Design review of a nanobody against a Chloroflexota DUF488 family protein

Target sequence, possibly one domain of the full protein: MPVRAKSIYEEATPDDGVRILTTNYWPRGVSKERAGTYIRALAPTRELLHAFKDGEIGWPEYEKRYLAEMEGDRQREEIARIAGLAQTETVTVMCMCKDERMCHRSLLRTLIEQEMERTA

Starting nanobody: QVQLQESGGGLEQPGGSLRLSCATSGVDIEILAMGWYRQAPGKQRELVATFFGGGATRYADFVEGRFTISRDNAKNTVYLQMNGLRPEDTAVYYCHANLFDSSGYTFGNYWGQGTQVTVSS

A model of the two together, with the target as the first chain:
Amino acid sequence: MPVRAKSIYEEATPDDGVRILTTNYWPRGVSKERAGTYIRALAPTRELLHAFKDGEIGWPEYEKRYLAEMEGDRQREEIARIAGLAQTETVTVMCMCKDERMCHRSLLRTLIEQEMERTA
Amino acid sequence: QVQLQESGGGLEQPGGSLRLSCATSGVDIEILAMGWYRQAPGKQRELVATFFGGGATRYADFVEGRFTISRDNAKNTVYLQMNGLRPEDTAVYYCHANLFDSSGYTFGNYWGQGTQVTVSS
């Protein structure tokens, strides 16, 4: 089934399937119904996110470091679980960023898809 | 439409080298990730290597440092340099890409047709 990536602020639709929020904290004004499942472990660390948002590092360094953070035991376990779920259900991973091309949700989507191919 | 075209496959000796290429065609595309999978007869397809748009790379454990994935920034082309080839590397190698098109929300998975790599015993 498809793995999708959206901002939490985009319109939620039934086509989203299982919705998974991957932010460091619960966004203000977001209901449980909109957020779905919350998995903080798949967010970038606060340090990494601030370094990128404050302009201390560019996307190449952010990409490298986020991917390295996702190699942790908890992160691997969560990615494997989501990949298993995605075999039979649509999954939408979410963060708060406006630009999906410069957001961890796009990298996370790719990691889940690769894990699905490994276990298929 | 987006197309992926592989090239560079062929027959090689154990210990030899090959370089695979995968070119994307299309206007105003952004590469999130491109990479290679392989499928040997009677086996499941498996990830070999990934190049992410920002320059990060990942390799399957079986690569053991023998292959290097790289990108030509002047072209939307990704290469797999394969050194130290073994008979076990014999497979069809498929290019795969995650791309954003100019719309920004058309996030696609694209596959090439495959190129045969054969390493003689």
């Amino acid at each position: 089934m498809p793995v999708r990536a959206k901002s939490i602020y985009e319109e939620a639709t039934p086509d989203d399937g299982v919705r998974i929020l991957t932010t460091n904290y619960w966004p203000r004004g977001v209901s449980k119904e909109r957020a779905g499942t919350y998995i903080r472990a798949l967010a970038p660390t606060r340090e990494l996110l601030h370094a990128f948002k404050d302009g201390e590092i560019g996307w190449p360094e952010y990409e490298k470091r986020y991917l390295a953070e996702m190699e942790g035991d908890r992160q691997r376990e969560e990615i494997a679980r989501i990949a298993g779920l995605a075999q039979t259900e649509t999954v939408t991973v979410m963060c708060m960023c406006k630009d999906e091309r410069m957001c961890h949700r796009s990298l996370l989507r790719t990691l889940i898809e690769q894990e699905m191919e490994r276990t298929a | 439409q987006v197309q992926l075209q592989e090239s560079g496959g062929g027959l090689e000796q154990p210990g030899g080298s090959l370089r695979l290429s995968c070119a994307t065609s299309g206007v105003d595309i952004e590469i999130l990730a491109m990479g290679w999978y392989r499928q040997a007869p009677g086996k499941q397809r498996e990830l070999v290597a990934t190049f992410f748009g920002g320059g990060a790379t990942r390799y399957a454990d079986f690569v053991e440092g023998r292959f290097t994935i790289s990108r030509d920034n002047a072209k939307n082309t990704v290469y797999l340099q394969m050194n130290g080839l073994r008979p076990e590397d014999t497979a069809v190698y498929y290019c795969h890409a995650n791309l954003f098109d100019s719309s920004g929300y058309t996030f696609g998975n694209y596959w090439g047709q495959g190129t045969q790599v054969t390493v003689s015993s």

The site was mostly helical, with target Glu63, Leu67 and Glu71 along one stretch and Ser106 to Glu117 along another, flanked by loop residues Glu100 and Arg101. Numbering is sequential along each chain, not by an antibody scheme. All structures and binding effects described here are computational predictions, not measurements.

In the starting model, CDR2 set Phe52 against target Glu63, Leu67, Leu107 and Thr110, while its backbone at positions 54 to 56 hydrogen-bonded to target Glu63. CDR1 reached target Arg101 and Ser106, and CDR3 spanned target Glu100 to Glu113, with an outlying contact to Glu10. The framework met target Gln114, Glu117 and Ala120. Each mutant was made from, and compared with, the incumbent, meaning the best design so far. All substitutions are in the binder.

Mutant 1. L32Y/F52I was predicted to be severely damaging, and no reliable pose emerged. In CDR1, Leu32 had rested on target Ser106, where tyrosine would need more room. In CDR2, Phe52 had covered a largely nonpolar patch around target Leu67 and Leu107. Isoleucine is hydrophobic too, but smaller and branched near the backbone, so it may not replace a flat ring. Either substitution could have been responsible.

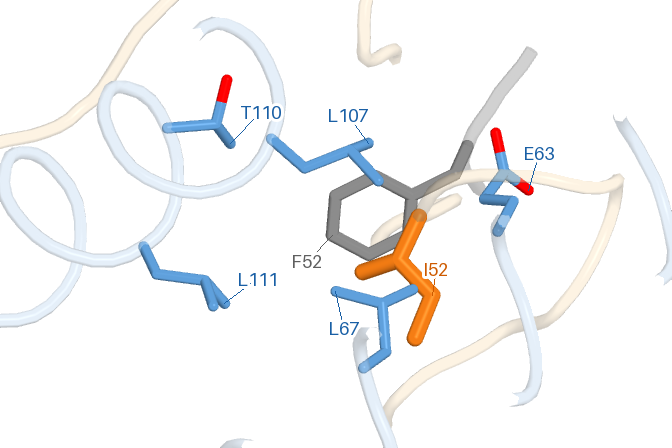
F52I beside target Glu63, Leu67, Leu107, Thr110 and Leu111, with the old side chain gray, the new one orange and target residues blue. Each close-up shows one of several predicted models, with close polar atoms joined by dashes; only those that persist from model to model count as bonds in the text.

Mutant 2. G53Y/N98R/F107W gave a large predicted loss and could not be placed with confidence. Binder Gly53 had only grazed target Glu63, Asn98 in CDR3 had hydrogen-bonded to target Thr110 and Glu113, and Phe107 had leaned on target Arg109. All three side chains grew, which makes crowding a plausible cause. Arginine could in principle pair with target Glu113, but would also bring positive charge near target Arg109.

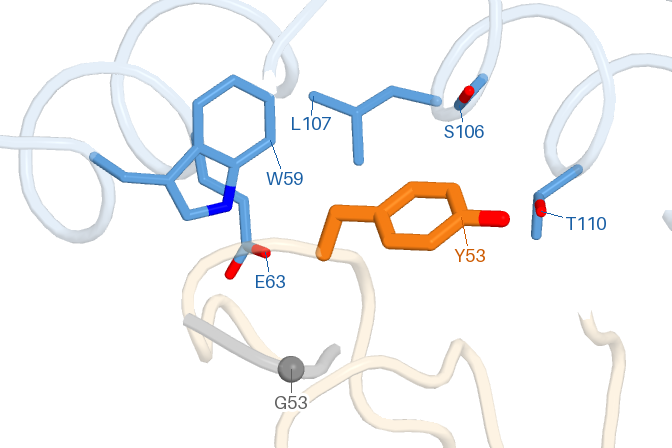
G53Y near target Trp59, Glu63, Ser106, Leu107 and Thr110.

Mutant 3. R58F/N109D was predicted to destabilize the complex greatly, leaving no dependable model. Arg58 in CDR2 had formed a salt bridge with target Glu71, which phenylalanine cannot make. Asn109 in CDR3 had hydrogen-bonded to target Glu113, which aspartate would tend to repel. Both substitutions probably suited these acidic partners poorly.

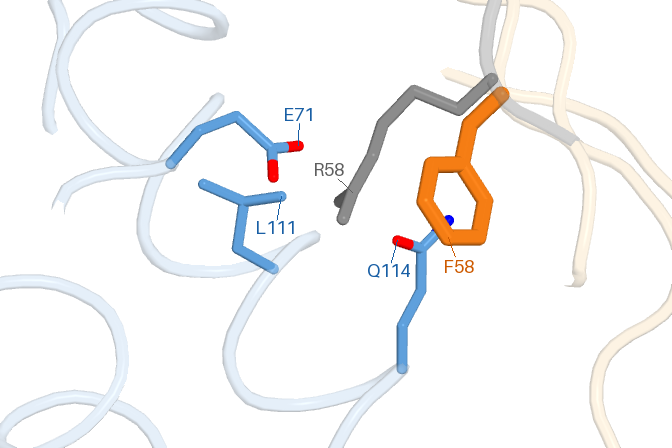
R58F with target Glu71, Leu111 and Gln114.

Mutant 4. For L32D/F52S/G54P the prediction was a heavy loss, with the binding geometry unresolved. Aspartate put a charge where binder Leu32 had packed against target Ser106, and serine removed the ring that had covered the target's leucines. Binder Gly54 had bonded to target Glu63 through its backbone, and proline lacks the amide hydrogen such a bond needs. Any of these could account for the result.

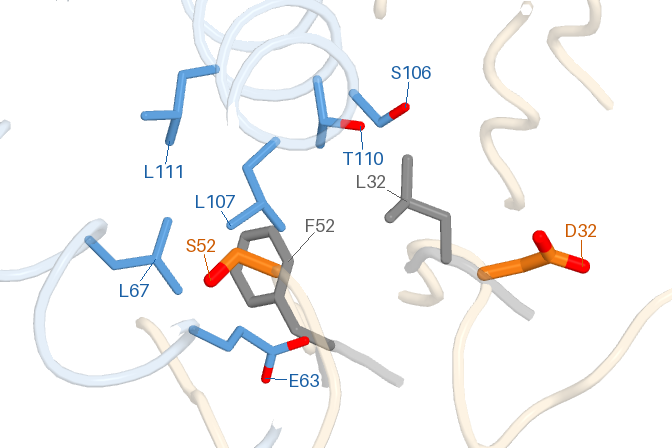
F52S and L32D among target Glu63, Leu67, Ser106, Leu107, Thr110 and Leu111.

Mutant 5. G53Y/G54V/F107D was predicted to be very damaging, and its placement was uncertain. Two bulky residues replaced glycines in the CDR2 turn beside target Glu63, possibly distorting the backbone that bonded to it. Aspartate at binder position 107 might have exchanged packing against target Arg109 for a salt bridge, but without a trustworthy pose that could not be assessed.

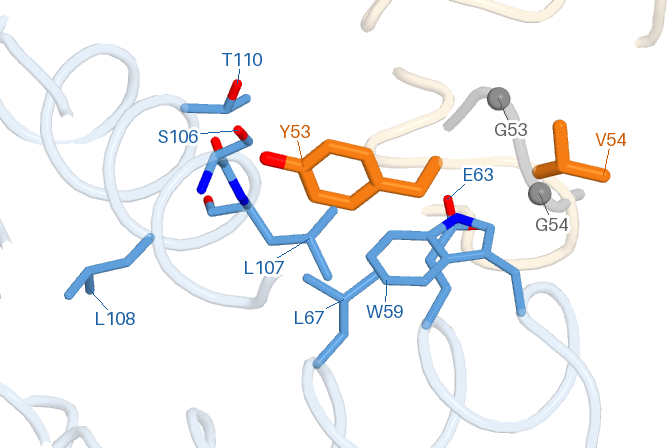
G54V and G53Y near target Trp59, Glu63, Leu67, Leu107 and Thr110.

Mutant 6. A large predicted loss followed F52I/Y105K, again without a credible pose. Lysine replaced CDR3 Tyr105, which had packed against and hydrogen-bonded to target Glu10, although its charge would seem to suit that partner. F52I had now failed alongside two different substitutions, pointing to the missing ring over target Leu67 and Leu107 without isolating it.

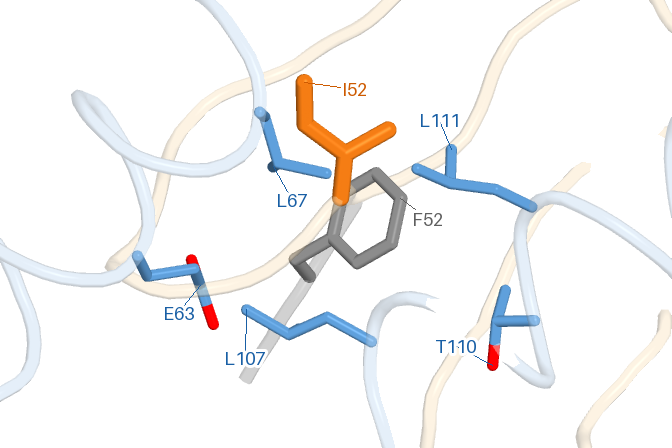
F52I facing target Glu63, Leu67, Leu107, Thr110 and Leu111.

Mutant 7. G53R/F107L was predicted to destabilize the complex severely, and no pose could be trusted. Leucine offered target Arg109 a smaller, nonaromatic surface than binder Phe107 had. Arginine at position 53 was complementary in charge to nearby target Glu63, but may have been too long for a space previously occupied by glycine.

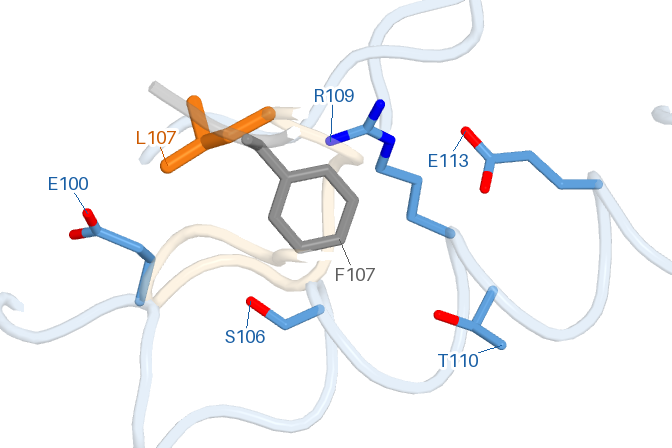
F107L with target Glu100, Ser106, Arg109, Thr110 and Glu113.

Mutant 8. G53S/Y105N/N109H was predicted to be advantageous and became the incumbent. Binder Ser53 brushed target Trp59 as well as Glu63, suggesting that a small side chain fitted the turn. Binder Asn105 gave up the tyrosine's contacts with target Glu10 and found no steady partner, while His109 only grazed target Glu113, where asparagine had hydrogen-bonded. Binder Phe107 also came away from target Arg109. These mostly diminished contacts did not explain the gain, though they implied that the outlying CDR3 interactions were dispensable.

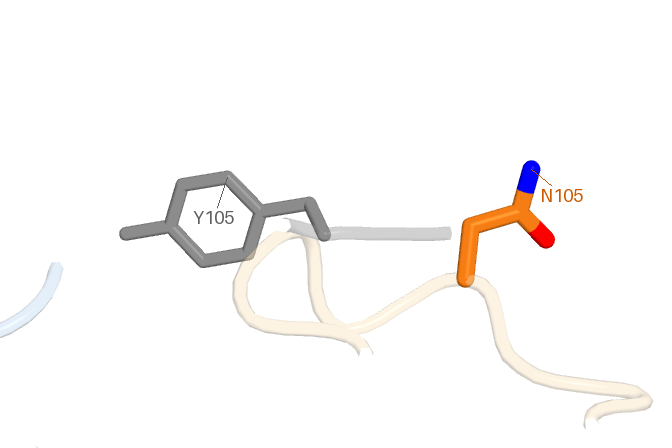
Y105N, with no target residue close enough to be drawn.

Mutant 9. T106K/F107T brought a predicted gain, and both substitutions were carried forward in the new incumbent. Binder Thr106 had been in marginal contact with target Arg109, and Phe107 had already disengaged; neither replacement touched the target consistently. Binder Asn98, however, gained a hydrogen bond to target Arg109 alongside those to Thr110 and Glu113. The benefit may have been indirect, through the way CDR3 settled, and could not be assigned to either substitution.

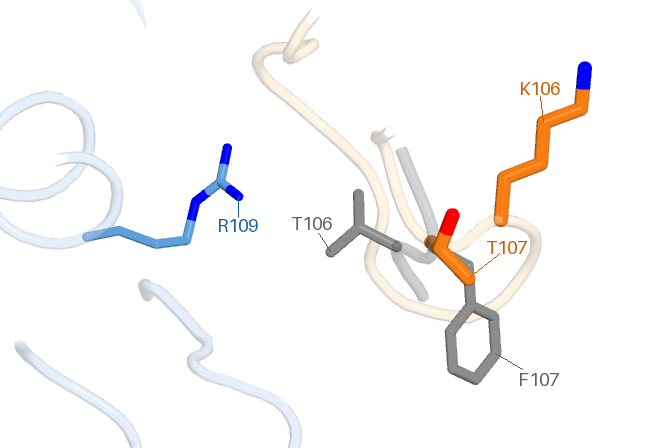
T106K and F107T beside target Arg109.

Mutant 10. E30S/K106T was predicted to be strongly damaging. Serine in CDR1 abolished the salt bridge between binder Glu30 and target Arg101. Binder Leu32 left target Ser106, framework Arg45 lost its salt bridge to target Glu117, and the backbone of binder Asp101 released target Glu100. A new hydrogen bond from binder Ser53 to target Trp59 did not compensate. Position 106 had no steady contact with either side chain, so the lost Glu30 charge was the likelier cause, although the reversion may have contributed.

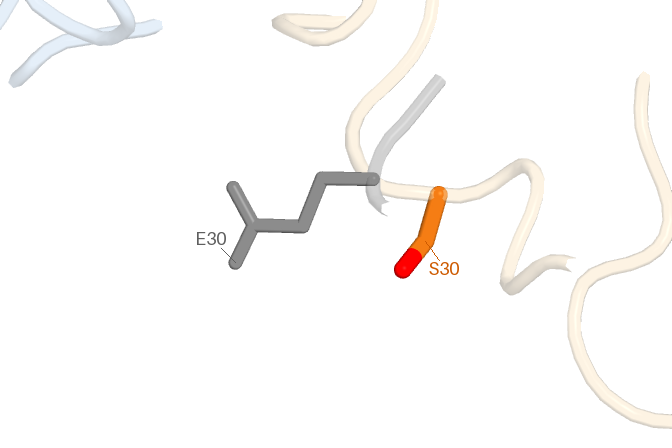
E30S, with no target residue near enough to be shown.

Mutant 11. L32N/G108K was predicted to destabilize the complex. Binder Asn32 traded leucine's packing on target Ser106 for a hydrogen bond to target Thr110, while Lys108 in CDR3, like the glycine before it, had no lasting contact. Binder Asn105 now met target Lys6, and Thr107 reached target Arg109 and Glu113. Meanwhile binder Asn98 lost its bonds to target Arg109 and Thr110, and the backbone of Leu99 lost its bond to that same arginine. The new contacts were apparently worth less than the network they displaced.

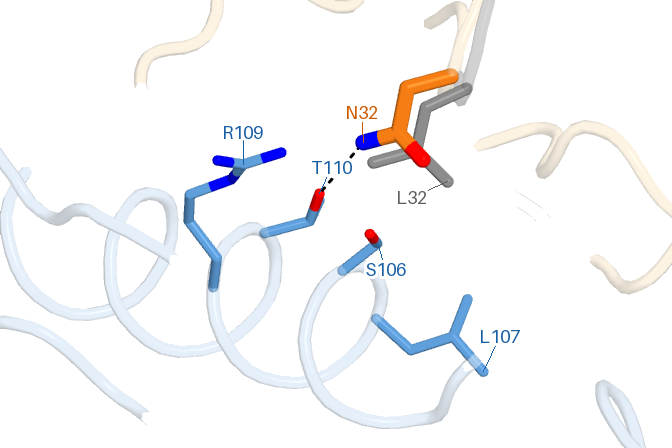
L32N with target Ser106, Leu107, Arg109 and Thr110.

Mutant 12. The predicted loss from E30Q/F52L/S53Y was large, and the complex could not be modelled convincingly. Glutamine kept the size of binder Glu30 but removed the charge that paired with target Arg101. Leucine offered the target's nonpolar patch less surface than Phe52 had, and tyrosine again put bulk beside target Trp59 and Glu63. Each of these positions had featured in an earlier loss, so none could be singled out.

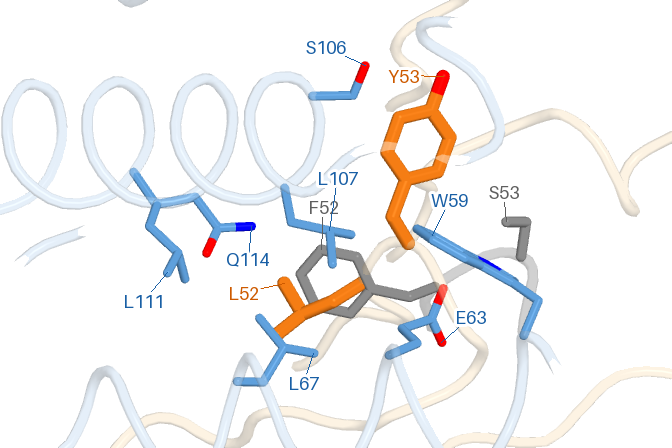
F52L and S53Y among target Trp59, Glu63, Leu67, Leu107 and Leu111.

Mutant 13. S53K/F100V was predicted to be highly damaging and yielded no reliable pose. Phe100 in CDR3 had lain across target Glu100, Arg101 and Ser106, a span that valine is probably too short to cover. Lysine was another long side chain at binder position 53, and size may have mattered more than any attraction to target Glu63.

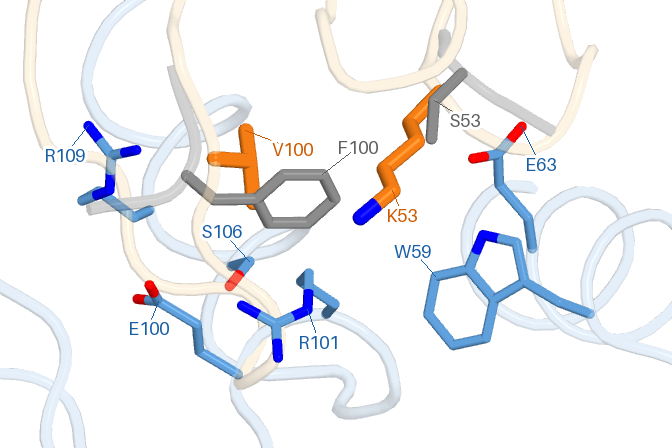
F100V and S53K with target Trp59, Glu63, Glu100, Arg101, Ser106 and Arg109.

Mutant 14. G54M/F100H produced a large predicted loss, with a shifted pose. Binder Met54 kept the backbone bond to target Glu63 and added packing against target Trp59, Pro60 and Glu63, but the smaller, more polar His100 retained only target Arg101. Binder Ser53 gained a bond to target Glu63, and His109 packed on target Glu113. Against that, binder Leu32 left target Ser106, Asn98 and Leu99 lost their bonds to target Arg109, and Arg58 came close to the like-charged target Arg76. Extra packing at CDR2 seemed to come at the expense of the CDR1 and CDR3 contacts, though either substitution could have driven the shift.

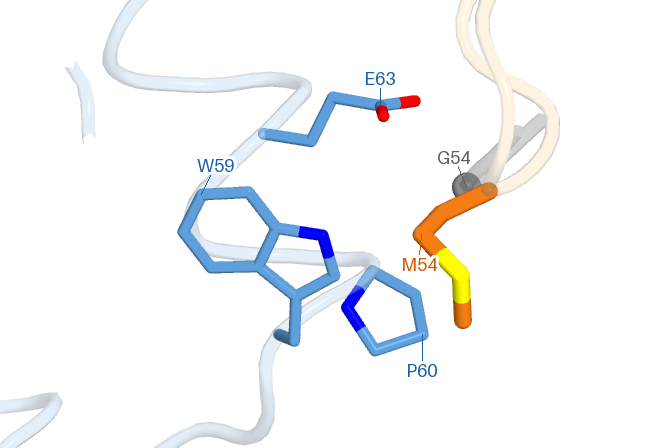
G54M against target Trp59, Pro60 and Glu63.

Mutant 15. R58Q/N98E was predicted to be damaging. Binder Gln58 reduced the salt bridge with target Glu71 to a hydrogen bond and gave up arginine's packing on target Leu111. Binder Glu98 formed a salt bridge with target Arg109 and still bonded to Thr110, but sat close to the negative charge of target Glu113. Binder Phe100 lost target Ser106, and the backbones of Leu99 and Asp101 lost their bonds to target Arg109 and Glu100, respectively. A neutral amide probably suited position 98 better because it could bond to neighbors of both charges.

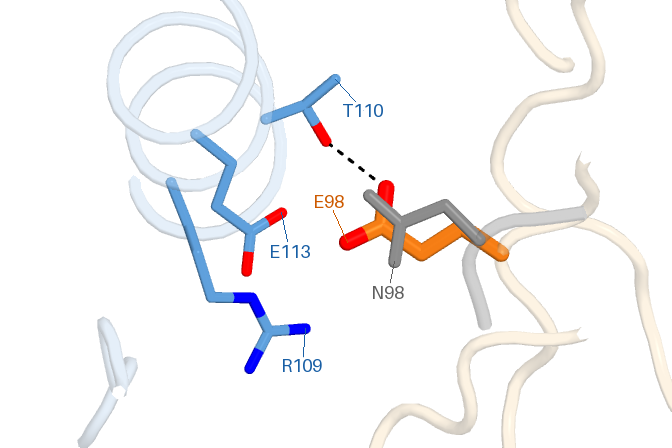
N98E with target Arg109, Thr110 and Glu113.

Mutant 16. T50D/N98R/F100K was predicted to destabilize the complex profoundly, with no dependable pose. Aspartate introduced a charge where CDR2 Thr50 had hydrogen-bonded to target Gln114. Binder Arg98 would have faced target Arg109, and Lys100 replaced an aromatic ring with a positive charge beside target Arg101. Repulsion and lost packing were both plausible, but their shares could not be separated.

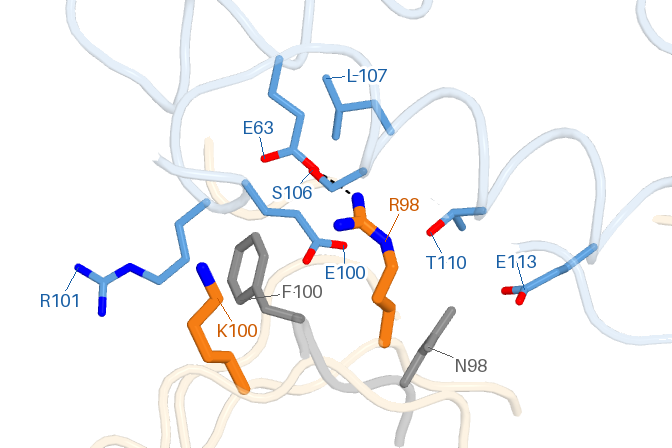
N98R and F100K near target Glu100, Arg101, Ser106, Thr110 and Glu113.

The best design overall was mutant 9, which carried G53S/Y105N/T106K/F107T/N109H and was predicted to improve on the start. Its interface was modelled with confidence, and in that model binder His109 hydrogen-bonded to target Glu113.

Final nanobody: QVQLQESGGGLEQPGGSLRLSCATSGVDIEILAMGWYRQAPGKQRELVATFFSGGATRYADFVEGRFTISRDNAKNTVYLQMNGLRPEDTAVYYCHANLFDSSGNKTGHYWGQGTQVTVSS

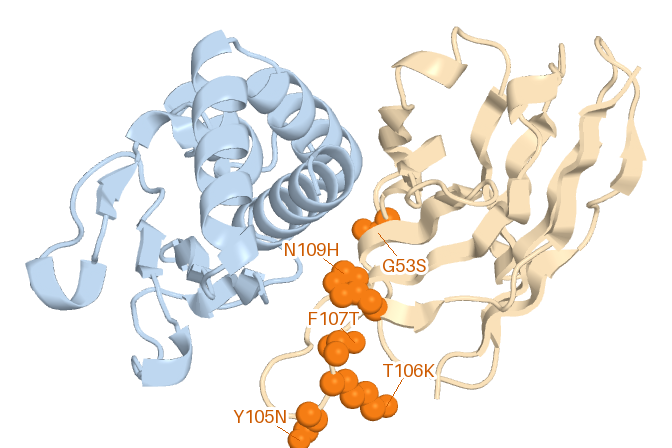
The whole final complex, with the target pale blue, the binder pale orange and the side chains that differ from the start as orange spheres.

For this target, the predictions favored two aromatic anchors: binder Phe52 on the patch around target Leu67 and Leu107, and Phe100 across target Glu100, Arg101 and Ser106. They also favored an acid at binder position 30 for target Arg101, arginine at 58 for target Glu71, leucine at 32 against target Ser106, and a neutral amide at 98 among target Arg109, Thr110 and Glu113. CDR2 fared best with small residues at 53 and 54 and its backbone free to bond to target Glu63. The contacts of binder Thr50 and the framework with target Gln114, Glu117 and Ala120 persisted but were little tested.

The predictions argued against shrinking either anchor, adding bulk at binder positions 53 and 54, charging position 98, or neutralizing positions 30 and 58. Binder positions 105 to 107 looked freer to change, since they accepted polar residues and needed no steady target contact. Every mutant combined substitutions, so these preferences remain inferences from recurring patterns.